# A nanobody against Xanthomonas oryzae dUTPase

The target is deoxyuridine 5'-triphosphate nucleotidohydrolase from Xanthomonas oryzae pv. oryzae, the enzyme that hydrolyses dUTP to dUMP. The site is a surface of strands and adjoining loops, and the binder is a 117-residue nanobody. All structures and binding effects here come from computation, and none has been measured.

Target sequence: MSTPTQSLQVKLLDPRFGDLWPLPAYATESSAGMDLRAALEAPMTLQPGDAALIPSGIAIHLADPQLCAVILPRSGLGHRHGIVLGNGTGLIDADYQGPLLISTWNRGREAFTIEPGDRIAQLVILPIVRAGLQVVDTFVDSARGAGGFGHTGVR

Starting nanobody: QLQLVESGGGLVQAGGSLRLSCTASGSAIAMGWFRQGPGKEREFVASISRSGSSTYYVDSVKGRFTISRDNAKNTLYLQMNSLKSEDTAVYYCAANTFGSTYLIQHWGKGTRVTVSS

Backbone model:
């Protein structure tokens, strides 16, 4: 069962959005994420192995505790230039309303310059399930049980 | 969980100086300063890279504020000179770490700076 387009509250913290920069958007109808831009006023150069916090120029409010958001690297920057996230994945809880920050890490071998407005990460909205723990002594056996690879049969 | 504690805020006359500090409970990767003025949104002020080799400032503070860090002490600094009434705000330290179970940015409680005109 699919969910229709979810409304996302966004505050624009940088006046360049809607003028020099488009609002965050999905590139295609099948895109999973929206690009996040470096809301810088001047270029920033990261040396190999270095990392910096870069403002995205926006804040969001999911409000719905069945949702989270994640900030992920862009595959092109990661693959070709080693530009990834310093915290791995930026998880955003539903009640967070502060500025979205992009922890940008240069794990490549060359200096990389981030220009104002560069698309340096992406934002993905995910449905989540909050778990209530039921503590048990045993599980009811399944076909896999504690087995793992190849447990159930011949390859 | 990384904890951040700011200090050094206070009341100062316009044209004066203050030095803010932020001590982290452990090693942070990137760090930065934000501020929130009365009735305003929290805004970015300055950022410094993990090594300290790269710094960035918003135009409104460039030339007046200097960000620095001492990684041996896990401490971030903001030297604020030539203060203006517009600089009145609560100043927040922000940082991230590798491997944090909270993948949201870490914030301090803030330190208040009041610039009297």

Numbering runs sequentially along each chain, without an antibody scheme. In the starting model, the nanobody's CDR2 gathers around target D50, its CDR3 runs beside target G86 to Y96, and its framework covers target P55, P99 and L101. This design is the current lead as the trials begin.

## CDR2 and CDR3 against the strands

Trial 1 is S54H, and the computed binding call is a large loss. Binder S54, in CDR2, hydrogen bonds to the backbone of target T45. With histidine there, the model cannot place the nanobody reliably, so there are no new contacts to read. The ring is plausibly too bulky for a spot where a small hydroxyl meets the main chain. S54 stays.

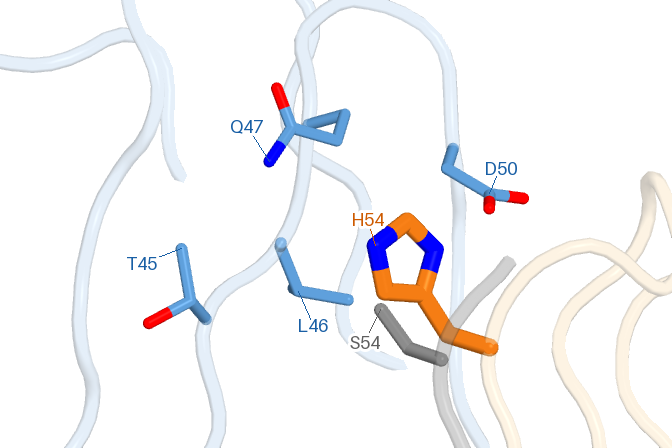
S54H near target T45, Q47 and D50, with the old side chain gray, the new one orange and the target's residues blue. Only one of the repeated predictions is pictured each time, with dashes for its possible hydrogen bonds; the text follows the consensus of the predictions, so the two can differ.

Trial 2 is N96F, which, per the model, probably boosts affinity slightly. Binder N96, at the base of CDR3, rests against target L53 and hydrogen bonds to target S103. Phenylalanine gives up the bond but lies against both residues, and covering the leucine may just repay that cost. N96F enters the current lead.

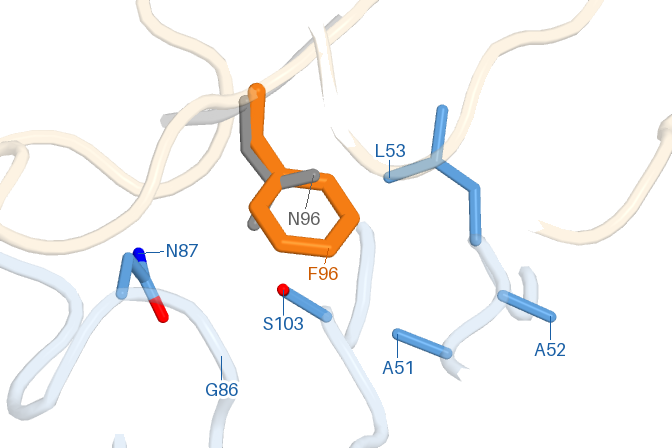
N96F with target A52, L53, N87 and S103.

In trial 3, L103P is expected to leave the complex about as stable as before. In CDR3, binder L103 touches target I71 and L101, whereas proline meets target D93 and Y96. The whole pose shifts, with binder F44 moving from target P55 to L101 and binder E41 losing its packing against target K11. The exchanges seem to cancel, and the leucine is kept.

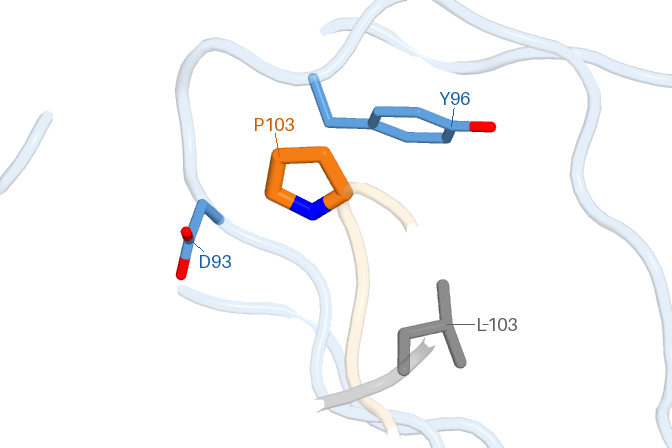
L103P beside target D93 and Y96, with the old binder laid onto the new pose.

For S53K, trial 4, the predicted binding outlook is likely neutral. Binder S53 hydrogen bonds to target D50, while lysine only grazes that carboxylate and forms no salt bridge. Binder S49 and S51 also bond to it in the starting model, which may make this hydroxyl dispensable. The current lead is unchanged.

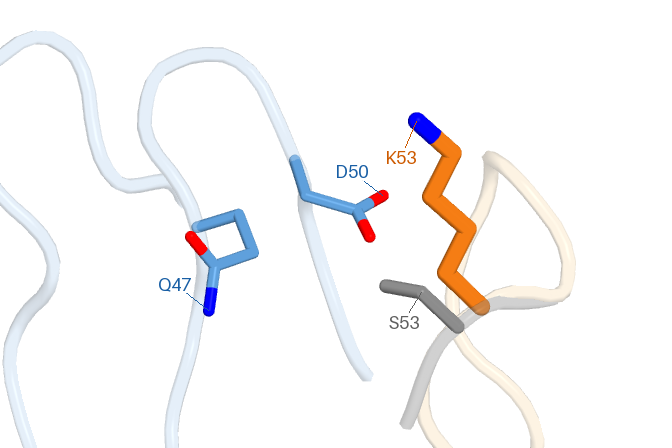
S53K with target Q47 and D50.

The S54T variant of trial 5 is predicted to gain affinity. Threonine preserves the hydrogen bond to the backbone of target T45 and adds a methyl group. Binder Y56 gains a bond to the backbone of target A42, and binder F96 reaches target L101 and I102, though binder I104 leaves target L101. Set beside the histidine result, this suggests a preference for a compact hydroxyl side chain, with branching perhaps steadying the loop. S54T is carried forward.

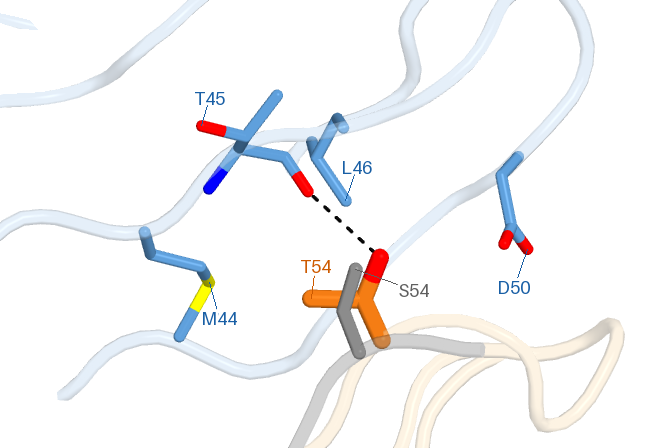
S54T with target M44, T45, L46 and D50.

## CDR1 and CDR3 around target L53 and N87

Taken alone, I29D in trial 6 may well bind less tightly than the current lead, the model suggests. Binder I29, in CDR1, brushes target A51, G86 and S103, while aspartate finds no lasting partner. Some contacts appear elsewhere, but binder F34 loses its packing on target L53 and binder S47 its bond to that residue's backbone. A disturbance of that patch may explain the loss, and the change is set aside.

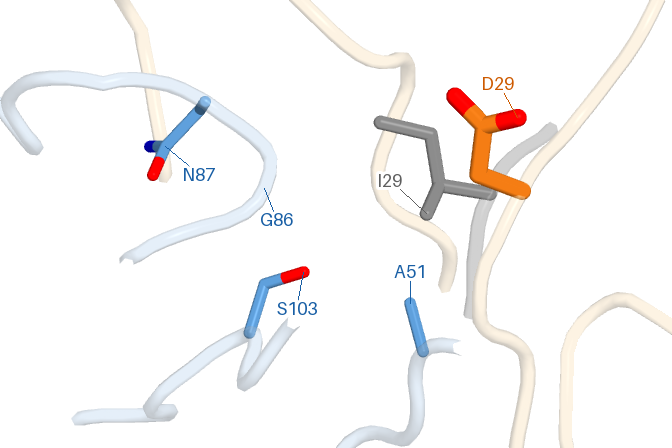
I29D with target A51, G86, N87 and S103.

Trial 7 combines F96E/L103P/Q105E, and the computed call is essentially no change in binding. Binder E96 still lies against target L53 and S103, trading contact with target L101 and I102 for a hydrogen bond to target N87. Binder position 103 moves from target G90 to Y96. Binder Q105 bonds to target Y96 and the P99 backbone, but glutamate holds nothing steadily. Gains could be masking losses here, and none of the changes is kept.

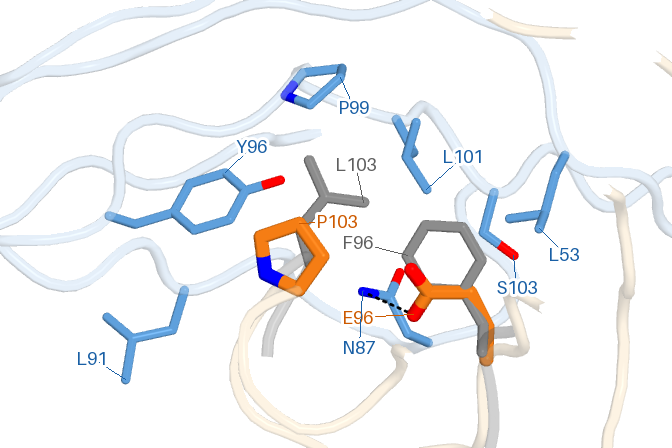
F96E/L103P with target L53, N87, Y96, L101 and S103.

Trial 8 is S100G, which according to the model probably lowers affinity. Binder S100 only skims target N87, and glycine makes no persistent contact. Further along CDR3, binder Y102 loses its packing against target L91, binder L103 leaves target G90, and binder Q105 drops its bond to the target P99 backbone. Glycine's flexibility may loosen this part of the loop, and the serine stays.

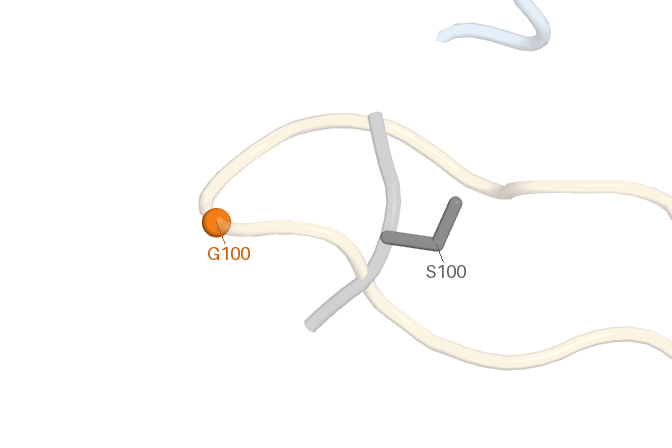
S100G, with the old binder laid onto the new pose and no target residue near enough to draw.

In trial 9, F96S is expected to leave binding much as it is. The ring's contacts with target L53, L101, I102 and S103 give way to a hydrogen bond to target S103, while binder S100 gains a main-chain bond with target N87. Binder position 96 thus looks tolerant, perhaps because the loop can compensate for lost packing. The current lead retains F96.

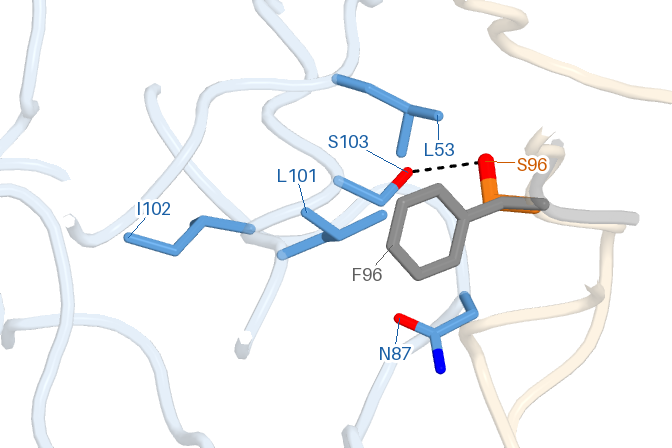
F96S with target L53, N87, L101, I102 and S103.

For A30T, trial 10, the predicted outlook is strongly negative. The methyl of binder A30, in CDR1, sits against target A52 and L53, and with threonine no trustworthy binding arrangement emerges. The likely reading is that this spot has no room for a branched, partly polar side chain. Alanine is retained.

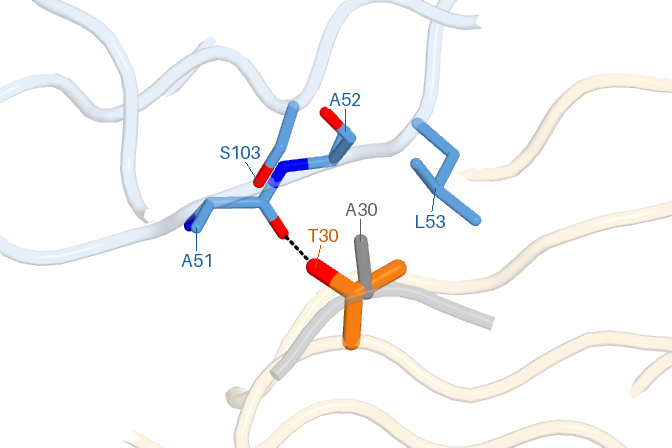
A30T with target A51, A52, L53 and S103.

The S53K/F96V/Y102S variant of trial 11 is predicted to keep roughly the affinity of the current lead. Lysine again gives up the hydrogen bond to target D50. Valine touches target N87 and S103 but lacks the ring's reach to target L53, L101 and I102. At binder position 102, packing against target L91 is exchanged for a hydrogen bond to target D93. The individual effects cannot be separated, and the set is not adopted.

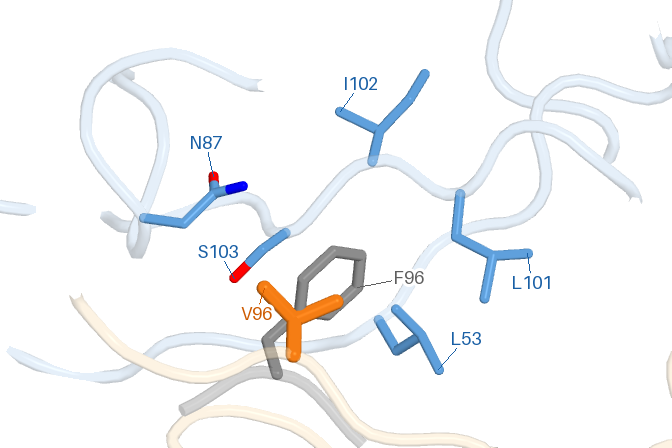
F96V with target L53, N87, L101, I102 and S103.

## CDR3 along target N87 to Y96

On its own, I104Y in trial 12 may well bind slightly more tightly than the current lead, by the model's estimate. Binder I104 has only a glancing contact with target L91, and tyrosine an equally light one with target N87. Binder F96 also gains contact with target N87, while binder L103 leaves target G90. These small shifts do not really explain the gain, but I104Y joins the current lead.

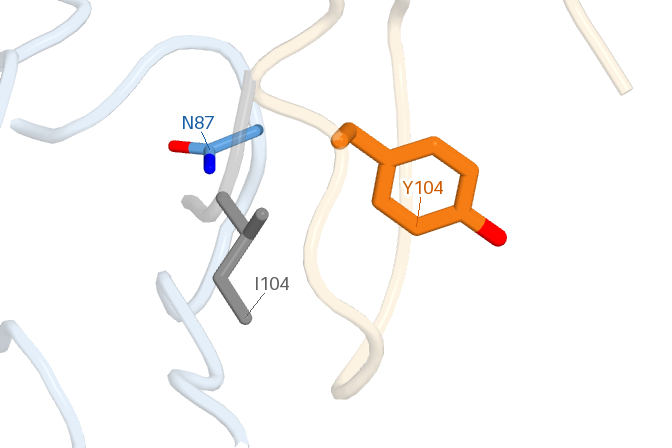
I104Y near target N87, with the old binder laid onto the new pose.

Trial 13 is I29D/L103N/Y104I, and the computed binding call is a gain. Binder L103 has no settled partner by now, whereas N103 lies against target N87 and hydrogen bonds to it through the binder backbone. Binder I29 rests on target G86, while D29 only brushes target A51 and G86. The restored I104 loses the tyrosine's light touch on target N87.

L103N is the tempting explanation, since I29D alone was unfavorable and Y104I undoes a slight gain. No variant isolates it, however, so the credit belongs to the combination, which is carried forward whole.

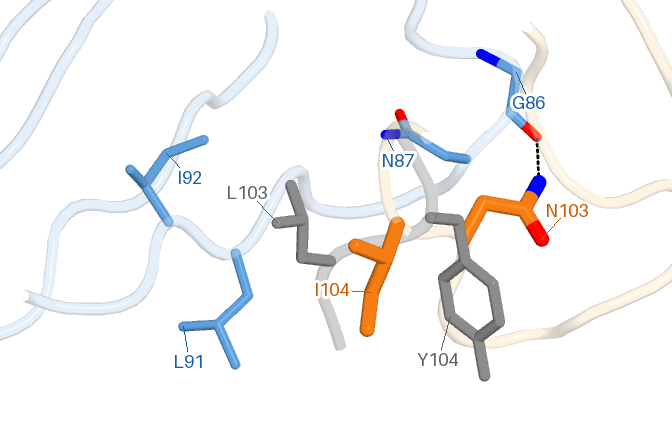
L103N/Y104I with target G86, N87, L91 and I92.

Trial 14 is Q105G, which in the model probably raises affinity. Binder Q105 hydrogen bonds to target Y96 and the backbones of target P99 and L101, and glycine keeps none of this. Instead, binder T101 settles against target N87, and binder Y102 forms main-chain bonds with target N87 and T89 while losing its packing on target L91. Removing the side chain may free CDR3 to pair with the target like a strand. Q105G enters the current lead.

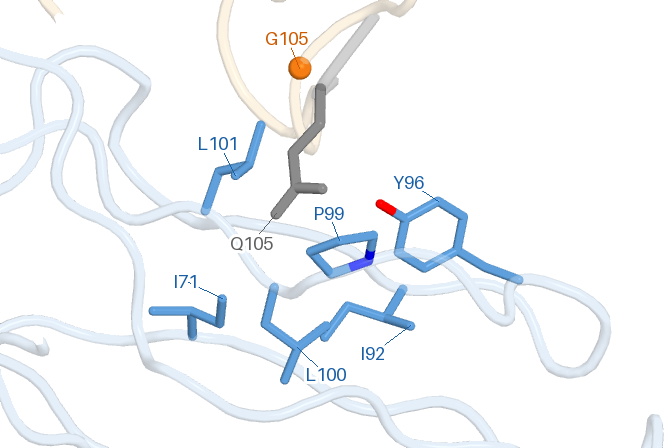
Q105G with target Y96, P99, L100 and L101.

In trial 15, I104S is expected to weaken the complex slightly. In the current lead, binder I104 now nestles among target G90, L91, I92 and Y96. Serine keeps contact with target Y96 and bonds to target D93, but gives up the rest. Binder T101 gains a main-chain bond with target L91, while binder Y102 loses those with target N87 and T89. Together with the tyrosine result, this suggests that bulk helps modestly here. Isoleucine stays.

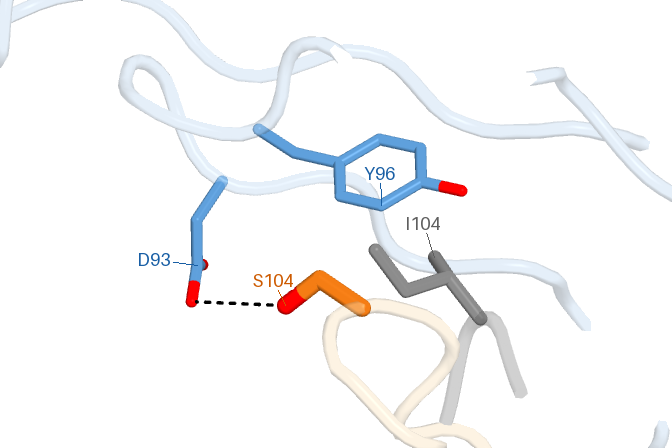
I104S beside target D93 and Y96, with the old binder laid onto the new pose.

## The whole interface

The best design comes from trial 14 and carries I29D/S54T/N96F/L103N/Q105G. It is predicted to bind far better than the starting nanobody, and its interface is modelled with confidence.

Final nanobody: QLQLVESGGGLVQAGGSLRLSCTASGSADAMGWFRQGPGKEREFVASISRSGSTTYYVDSVKGRFTISRDNAKNTLYLQMNSLKSEDTAVYYCAAFTFGSTYNIGHWGKGTRVTVSS

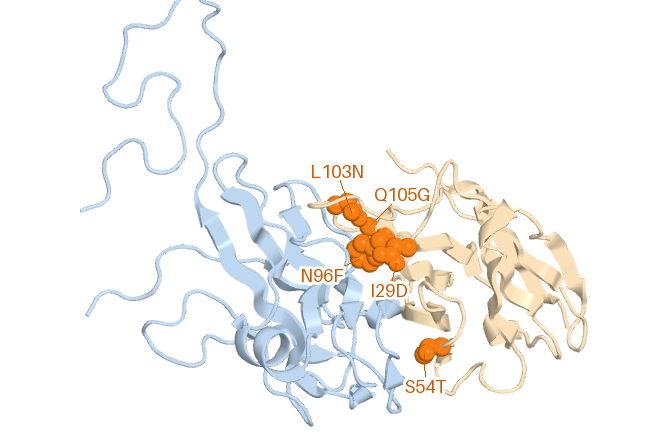
The final complex, with the target pale blue, the binder pale orange and the side chains that differ from the start as orange spheres.

The predictions favor a binder that covers the target's nonpolar patches and hydrogen bonds to the exposed backbone around them. Binder F34, F44, F96 and W107 cover the patch formed by target L53, P55, P99 and L101. Binder Y56 lies on target L40, A42 and M44, binder E41 forms a salt bridge with target K11, and the CDR2 serines surround target D50. Of these binder positions only 53 and 96 were varied, and both appear tolerant, with phenylalanine at 96 slightly ahead of asparagine and about level with serine.

In CDR3, the models favor main-chain pairing with target N87, T89 and L91, seen with asparagine at binder 103, a bulky residue at 104 and glycine at 105. Context matters: glycine at binder 100 is unfavorable, and aspartate at binder 29 is supported only in combination. The sharpest predicted preferences are for small side chains close to the target's strands, namely alanine at binder 30 and a compact hydroxyl, preferably threonine, at binder 54. Threonine at 30 and histidine at 54 are the changes most clearly to avoid.